Client: My target is a MoaF-like domain-containing protein, possibly just one domain of it: MDIIGKNFQVQFGETRAILTFQSETTLSFSIKEIEGKAVETSETVQVKLTELRPRLYLVTWKEKNGNTVSQVQDYELGVVYSNWTTPDGELKSLKGTLSKV

The starting design is this nanobody: EVQLVESGGRLVRTGGSLRLSCAASGFIFSYFGMGWFRQAPGKEREVVAAIDPGGDDTWHADFVKGRFTISRDNAKNTVYLQMNSLKPEDTAVYYCAASADGTRLPDEENYIYWGQGTQVTVSS

Here is the predicted structure of the unmutated complex.
């Protein structure tokens, strides 16, 4: 997979993170900004990665804090769609940009 | 709009117990470290306890160790302080706060959102 070991930025308005696939089953994320505020939070998670077609992936994972995340990552068009469920049951559906760093 | 709202502060006798709650809204609670601070009249505000975003890592000041326990419930966007074996010197306004850097738990300068405080008074 040509994305493994490379750093990608995802940007959802004023929320920004760096993603790095360590393998087909392991993703490290580092959140740098949430809703305009600088933050430092990161985690390495186990993911399920499904190739929908070349350069287009469905990626799902759970976070230690209780969040669940499902993303469609389009490396051809540079877009990402993220569904984000927080432990209180709120669903956030966001579209953002995906770019190599 | 970010809000942190403390509750549960009241008058208790020495040796008593009290649980403080802090309800959070307006930000993604599960990505922030949380802390409890206190300020007695004429004294500087001091960190009491802190907890990381996932709830796995906690820090407690030596003066409350063994007596106070911080916890969080990310499903309820709430952080708690269980206060046991209360002493008159625990009398203070207690503040809930959210940290932008959950890796540096007791460092007050990283706390960017603050509540208005709740009064705890411990009588002899």

How does it sit on the target?

Consultant: Every structure and binding outcome here is a computer prediction, not a measurement. Numbering runs sequentially along each chain, without an antibody scheme.

In CDR1, the binder's Tyr31 lies against the target's Ile31, Ile34, Glu63 and Trp84, hydrogen bonding to Glu63, Asn67 and Trp84. Its neighbour Ser30 bonds to target Asn65 and Asn67. In CDR2, Asp56 rests on target Lys64. In CDR3, Ala100 meets target Val39 and Glu40, while Ile112 and Tyr113 lean on target Lys37. Framework residues Asn74, Ala75 and Asn77 reach the target loops carrying Asn65, Pro87 and Asp88. Each mutant is compared with the parent, meaning the best design so far.

Client: Would you expect G102D to help this binder engage the target?

Consultant: No, it is predicted to hinder engagement. Gly102 in CDR3 only grazes target Glu40, and with aspartate there the binder cannot be placed reliably. So faint an original contact does not explain the decline. The parent stays.

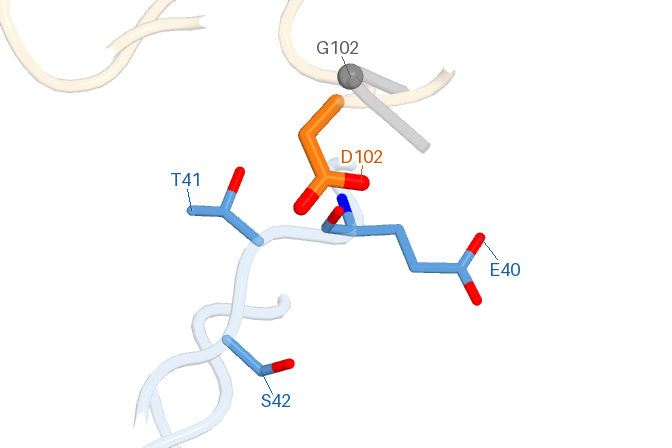
G102D near target Glu40, Thr41 and Ser42, with the old side chain in gray, the new one in orange and target residues in blue. Each close-up shows one of several predicted models, with close polar atoms joined by dashes; the description keeps to bonds found in a majority of the models.

Client: Does the mutant with F27M and D56Y lose or gain affinity relative to the parent?

Consultant: It loses predicted affinity. The binder's Phe27 brushes target Glu35, and its Asp56 lies against target Lys64; the mutant has no dependable pose. Tyrosine removes a negative charge beside that lysine, which may matter, but the two replacements cannot be judged separately.

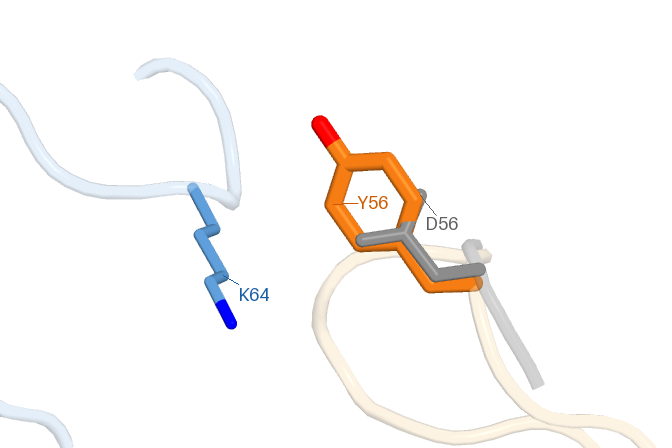
D56Y beside target Lys64.

Client: I'm tempted to drop A100V from the panel. Would that mean missing a better binder?

Consultant: No, drop it; modelled binding declines. The binder's Ala100 touches target Val39 and makes a backbone-to-backbone hydrogen bond with Glu40. Valine branches close to the main chain and might crowd that pairing, though the mutant's placement is too uncertain to confirm it.

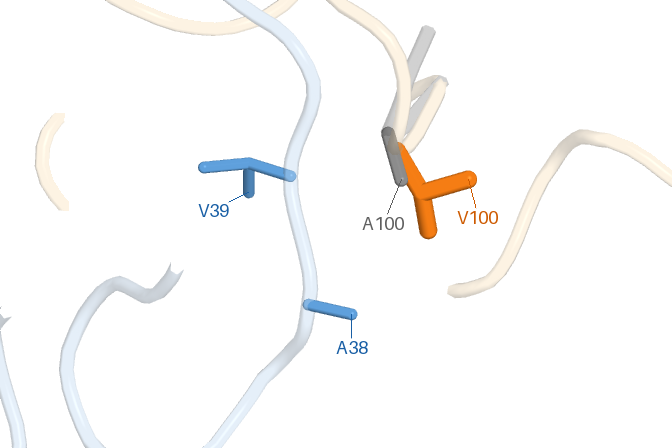
A100V next to target Ala38 and Val39.

Client: Can the mutant with Y31W and Y113P out-bind the parent?

Consultant: No, it is predicted to fall short, and no clear binding mode emerges. Tryptophan is bulkier than the binder's Tyr31 and lacks the hydroxyl suited to target Glu63 and Asn67. Proline at binder position 113 removes the ring resting on target Lys37 and constrains the backbone. Either could be responsible.

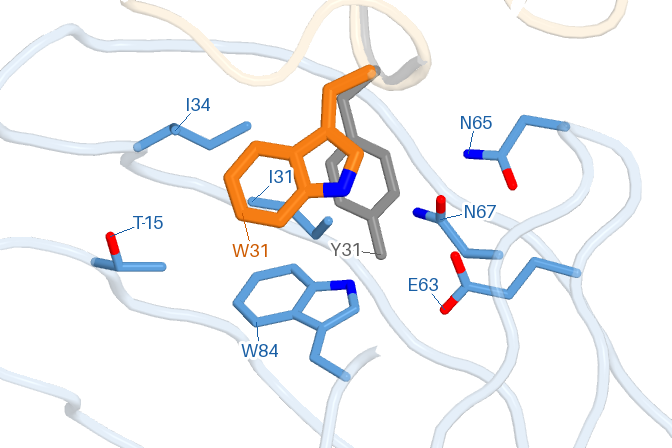
Y31W, laid onto the parent's pose, among target residues including Ile31, Ile34, Glu63, Asn67 and Trp84.

Client: Would you expect Y31I alone to help engagement?

Consultant: No, engagement is expected to suffer, and the mutant finds no convincing pose. Isoleucine is hydrophobic, like the target's Ile31 and Ile34, but it is shorter than tyrosine and its side chain cannot hydrogen bond to target Glu63, Asn67 or Trp84. I infer that this site prefers a ring with a polar tip.

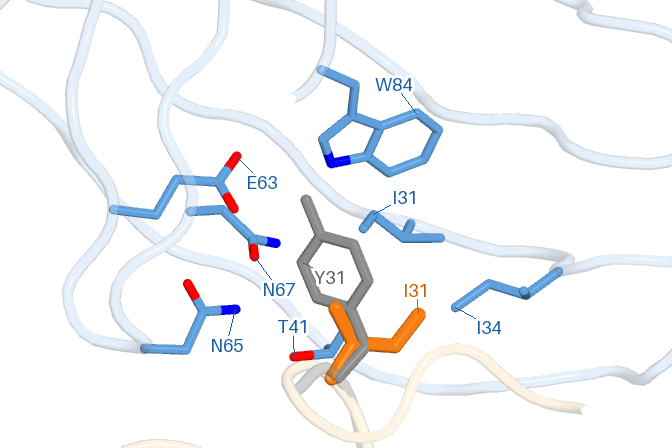
Y31I, laid onto the parent's pose, with target Ile31, Ile34, Glu63, Asn67 and Trp84.

Client: Could you tell me whether A100I loses or gains affinity?

Consultant: It loses affinity in the prediction. Its new contacts are uncertain, but isoleucine shares valine's branching, and both fare worse than alanine. A small side chain probably lets the binder rest on target Val39 while keeping its backbone within reach of Glu40.

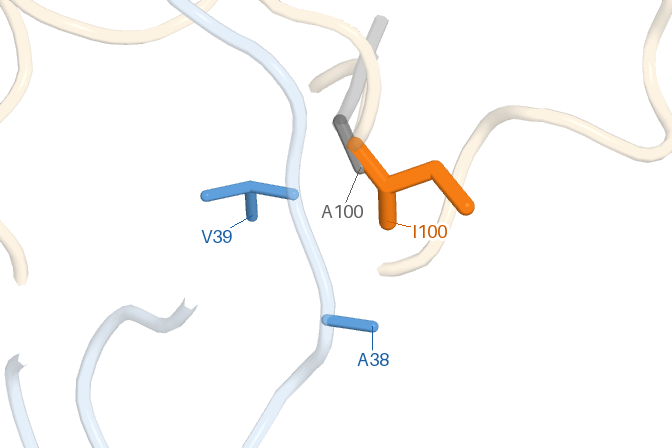
A100I next to target Ala38 and Val39.

Client: If I drop the mutant with Y31V and F32Y, would I miss a better binder?

Consultant: No, computed binding declines, with no trustworthy pose. Valine gives up the ring and hydroxyl of the binder's Tyr31. F32Y adds a hydroxyl to a ring that skims the target's hydrophobic Ile34 and Val39. Given Y31I, I suspect the loss of Tyr31, but neither replacement is isolated here.

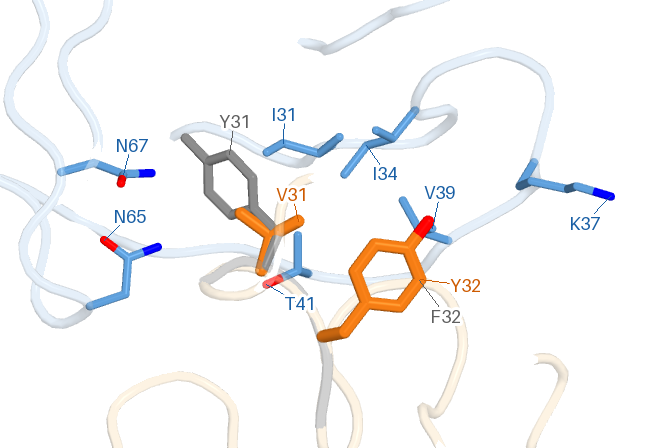
Y31V and F32Y, laid onto the parent's pose, near target Ile31, Ile34, Val39 and Asn67.

Client: Can D57T together with G102D out-bind the parent?

Consultant: Yes, by a large predicted margin, and this mutant becomes the parent. Where glycine hardly reached target Glu40, the binder's Asp102 pairs backbones with it, and also touches and hydrogen bonds to target Thr41. Position 57 in CDR2 has no lasting target contact as either aspartate or threonine.

Since G102D alone fares worse, D57T matters in this combination, perhaps through loop shape or the removal of a negative charge. Whether it would be enough by itself is unknown.

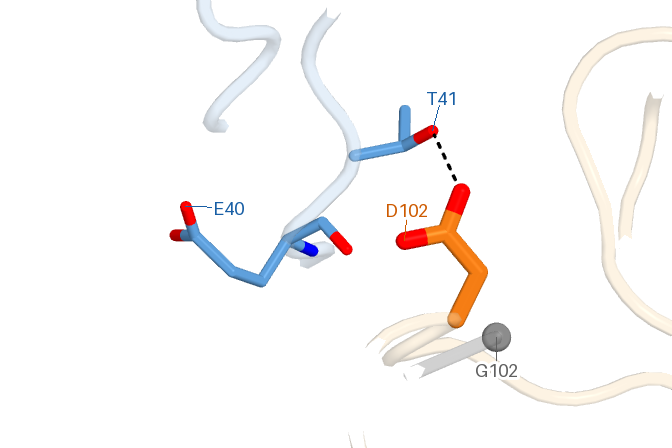
G102D with target Glu40 and Thr41.

Client: Would you expect F32V to help this new parent engage the target?

Consultant: No, it is predicted to hinder engagement severely. In this parent, Phe32 of CDR1 sits against target Ile34 and Val39. The mutant cannot be positioned with confidence, but valine is probably too short to cover that hydrophobic patch.

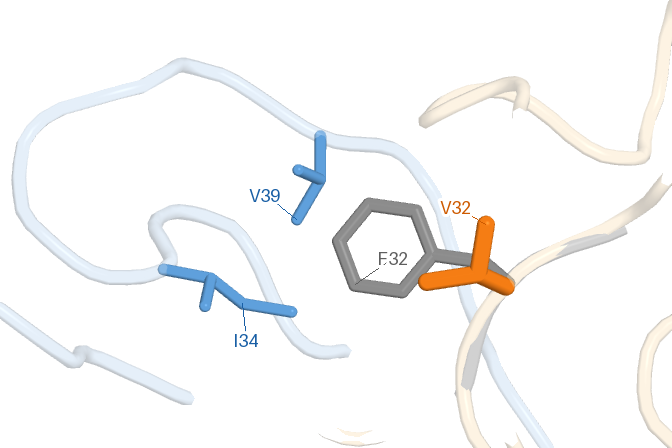
F32V facing target Ile34 and Val39.

Client: Does D101R lose or gain affinity against the parent?

Consultant: It loses a great deal of predicted affinity. The binder's Asp101 lies against target Glu40, so a positive charge might look attractive, yet arginine leaves no reliable pose. That contact does not explain the result. Aspartate may help shape CDR3, or arginine may be too long.

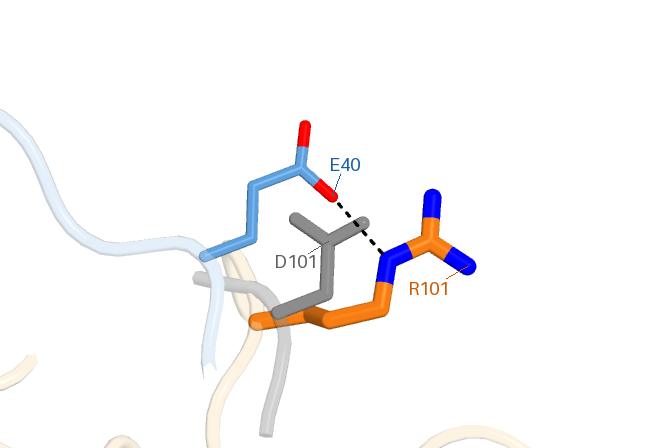
D101R beside target Glu40.

Client: I'm tempted to leave out I28P. Would I be passing over a better binder?

Consultant: No, it is expected to bind about the same, so the parent stays. The binder's Ile28 touches target Lys92, whereas proline meets Ile34 and Glu35 instead. Binder Tyr31 also gains a hydrogen bond to target Trp84 that the current parent lacks. The exchange appears to even out.

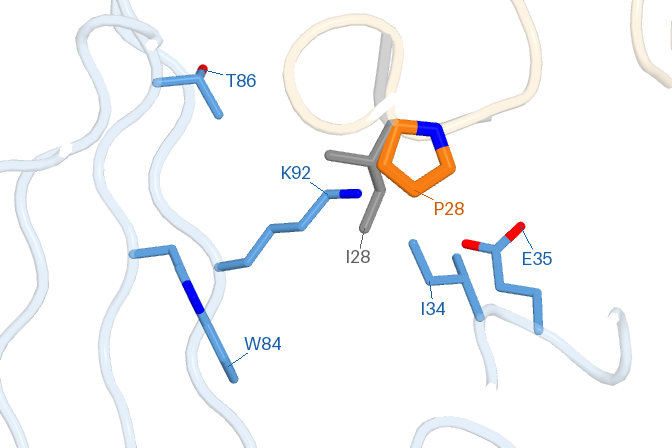
I28P with target Ile34, Glu35, Trp84, Thr86 and Lys92.

Client: Can S30G out-bind the parent?

Consultant: No, the prediction is a tie, and it is not carried forward. Glycine keeps the backbone hydrogen bond to target Asn65, but loses serine's bond to Asn67 and its packing against Asn65 and Pro87. The binder's Tyr31 trades its bond to target Asn67 for one to Trp84 and reaches target Phe29, while binder Asn74 leaves Pro87. The serine side chain seems dispensable.

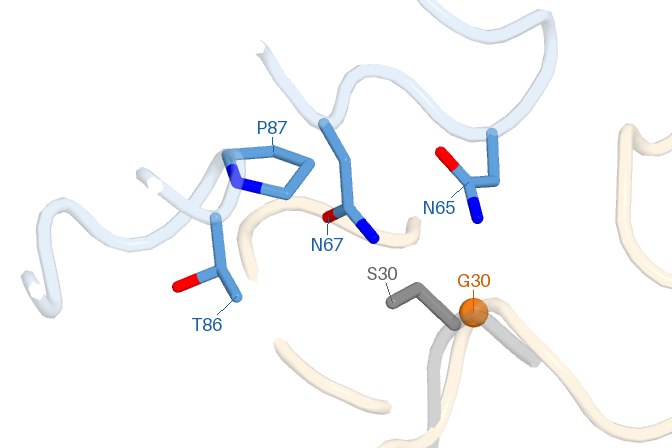
S30G near target Asn65, Asn67, Thr86 and Pro87.

Client: Should D102H help the binder engage?

Consultant: No, modelled engagement seems unaffected, so the parent keeps Asp102. Histidine still lies against target Thr41. It gives up the hydrogen bonds to Glu40 and Thr41 and makes one to the backbone of target Ser42. A negative charge is apparently unnecessary here.

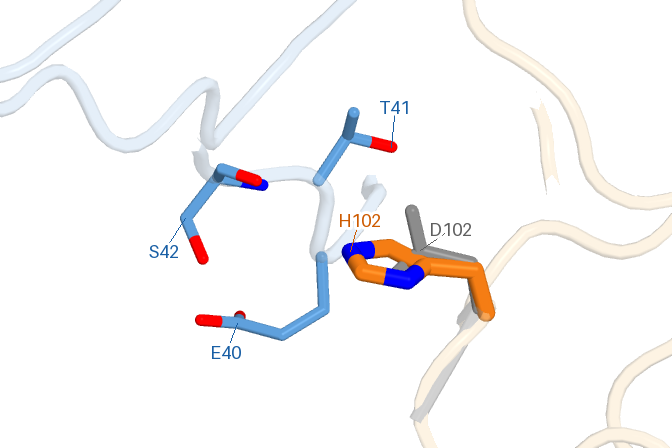
D102H alongside target Glu40, Thr41 and Ser42.

Client: Is affinity lost or gained with S30Q plus D101K?

Consultant: Predicted affinity falls sharply, and the binding mode is unresolved. Glutamine lengthens the binder side chain facing target Asn65, Asn67 and Pro87, while lysine reverses the charge beside target Glu40. The resemblance to D101R makes lysine a suspect, but glutamine's share is unknown.

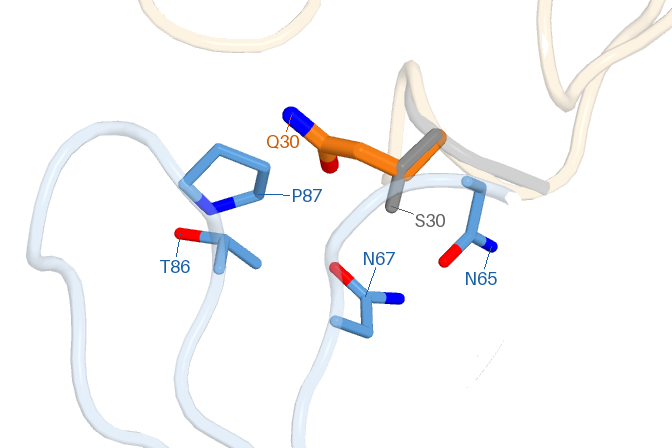
S30Q near target Asn65, Asn67, Thr86 and Pro87.

Client: Would dropping D56A from the panel cost me a better binder?

Consultant: No, drop it; binding is predicted to weaken. In this parent, Asp56 of CDR2 forms a salt bridge with target Lys64. Alanine is short and uncharged and holds no consistent target contact, so the lost charge pair is the likely cause.

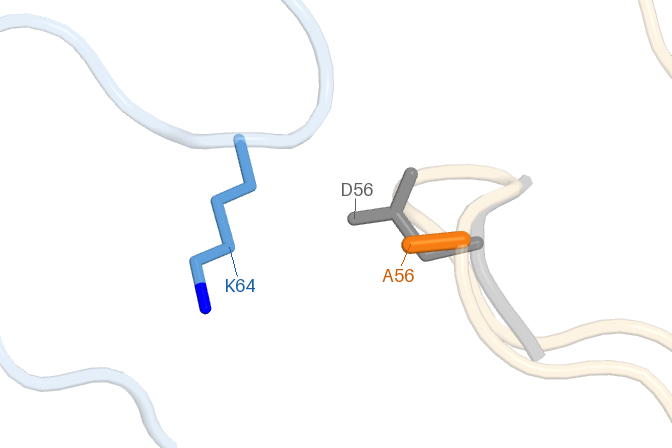
D56A beside target Lys64.

Client: Can the mutant with S30A and Y31I out-bind the parent?

Consultant: No, it falls far short in the prediction, without a credible pose. Both replacements remove binder hydroxyls, which in the parent can bond to target Asn67 and, for tyrosine, Glu63. Since glycine is tolerated at position 30 and Y31I alone sets back the starting design, losing Tyr31 is the more probable cause.

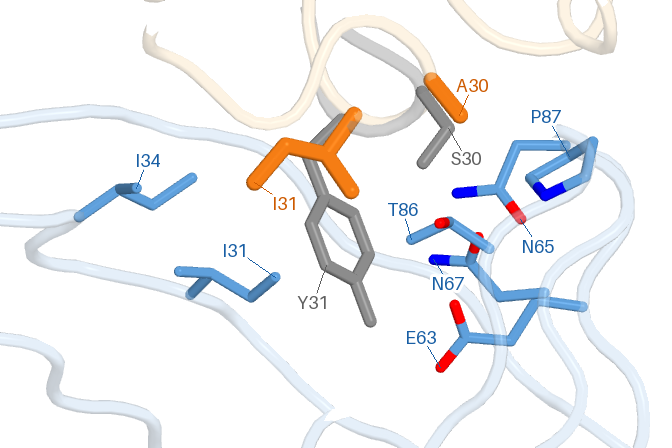
Y31I and S30A, laid onto the parent's pose, with target Ile31, Ile34, Glu63, Asn65, Asn67 and Pro87.

Client: Would you expect S30L to help engagement?

Consultant: Yes, it is predicted to help, and it joins the parent. Leucine keeps the backbone bond to target Asn65 and, in place of serine's bond to Asn67, spreads across Asn65, Asn67, Thr86 and Pro87. The binder's Ile28 gains contact with target Ile34 and Glu35, and its Tyr31 with target Trp84, although framework Asn77 loses its bond to target Asp88. Broader packing seems to outweigh the lost hydrogen bonds.

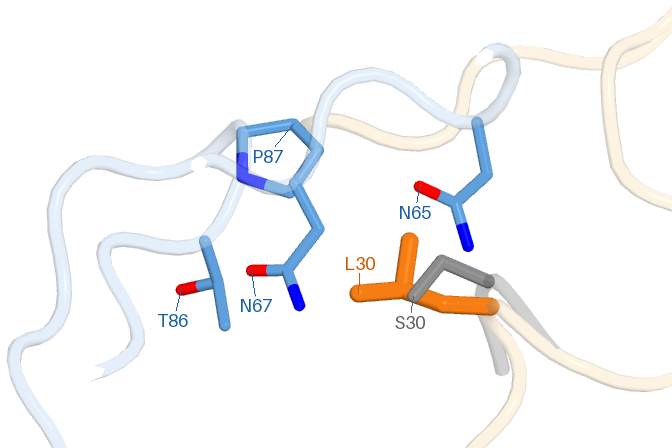
S30L near target Asn65, Asn67, Thr86 and Pro87.

Client: Does P53T lose or gain affinity relative to that parent?

Consultant: It gains predicted affinity and is carried forward. Pro53 in CDR2 only brushes target Thr41 and Asn65, and threonine is similarly light on those two and Lys64. The larger changes lie elsewhere: the binder's Tyr31 gains packing and a backbone hydrogen bond with target Thr41, while its Asp102 lets go of target Glu40 and Thr41. Replacing a rigid proline may let the loops resettle, since threonine's own contacts hardly explain the gain.

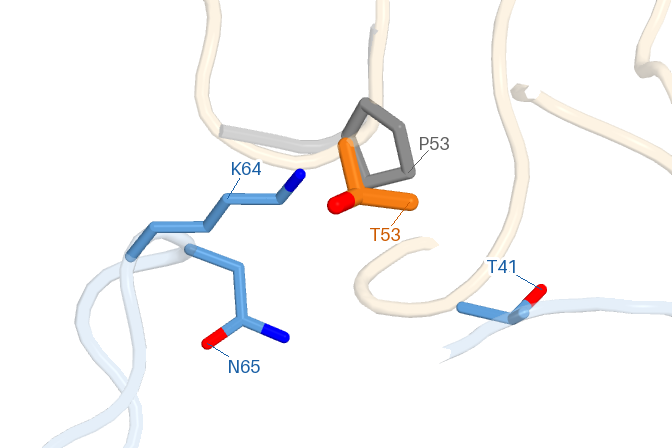
P53T near target Thr41, Lys64 and Asn65.

Client: Which design ranks highest overall?

Consultant: The one carrying S30L, P53T, D57T and G102D. It has a confidently modelled interface and is predicted to bind far better than the start. Its sequence is: EVQLVESGGRLVRTGGSLRLSCAASGFIFLYFGMGWFRQAPGKEREVVAAIDTGGDTTWHADFVKGRFTISRDNAKNTVYLQMNSLKPEDTAVYYCAASADDTRLPDEENYIYWGQGTQVTVSS

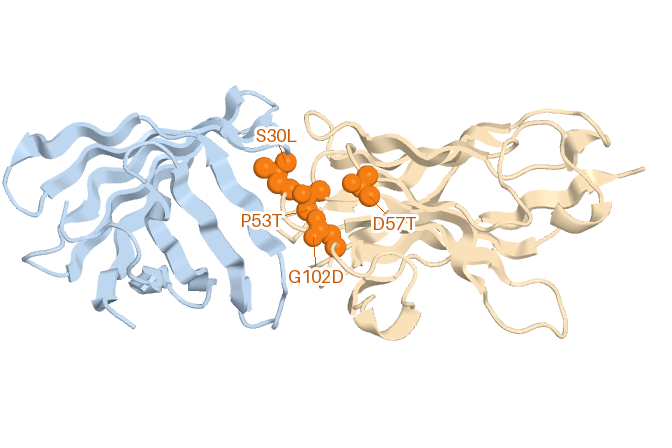
The whole final complex, with the target in pale blue, the binder in pale orange and the side chains that differ from the start as orange spheres.

Client: What does this target want from a binder?

Consultant: The predictions favor an interface centred on CDR1. Tyr31 supplies a ring for the target's Ile31, Ile34 and Trp84, and a hydroxyl for Glu63 and Asn67. Hydrophobic binder residues surround it: Phe32 on target Ile34 and Val39, Leu30 reaching target Thr86 and Pro87, and Ile28, where proline is also tolerated.

In CDR3, they favor a small Ala100, pairing backbones with target Glu40, followed by aspartate at 101. Binder Ile112 and Tyr113 cover target Lys37, and framework Asn74 and Ala75 cover target Pro87. Target Lys64 appears to want an acidic partner from CDR2, which is Asp56 in an earlier parent and Asp52 in the final design. Threonine is favored at binder position 53 and, alongside G102D, at 57, probably for indirect reasons. Position 102 accepts histidine about as well as aspartate.

On the binder, the predictions argue against replacing Tyr31, shrinking Phe32, putting a branched side chain at 100, placing a long positive one at 101, or removing the acid at 56.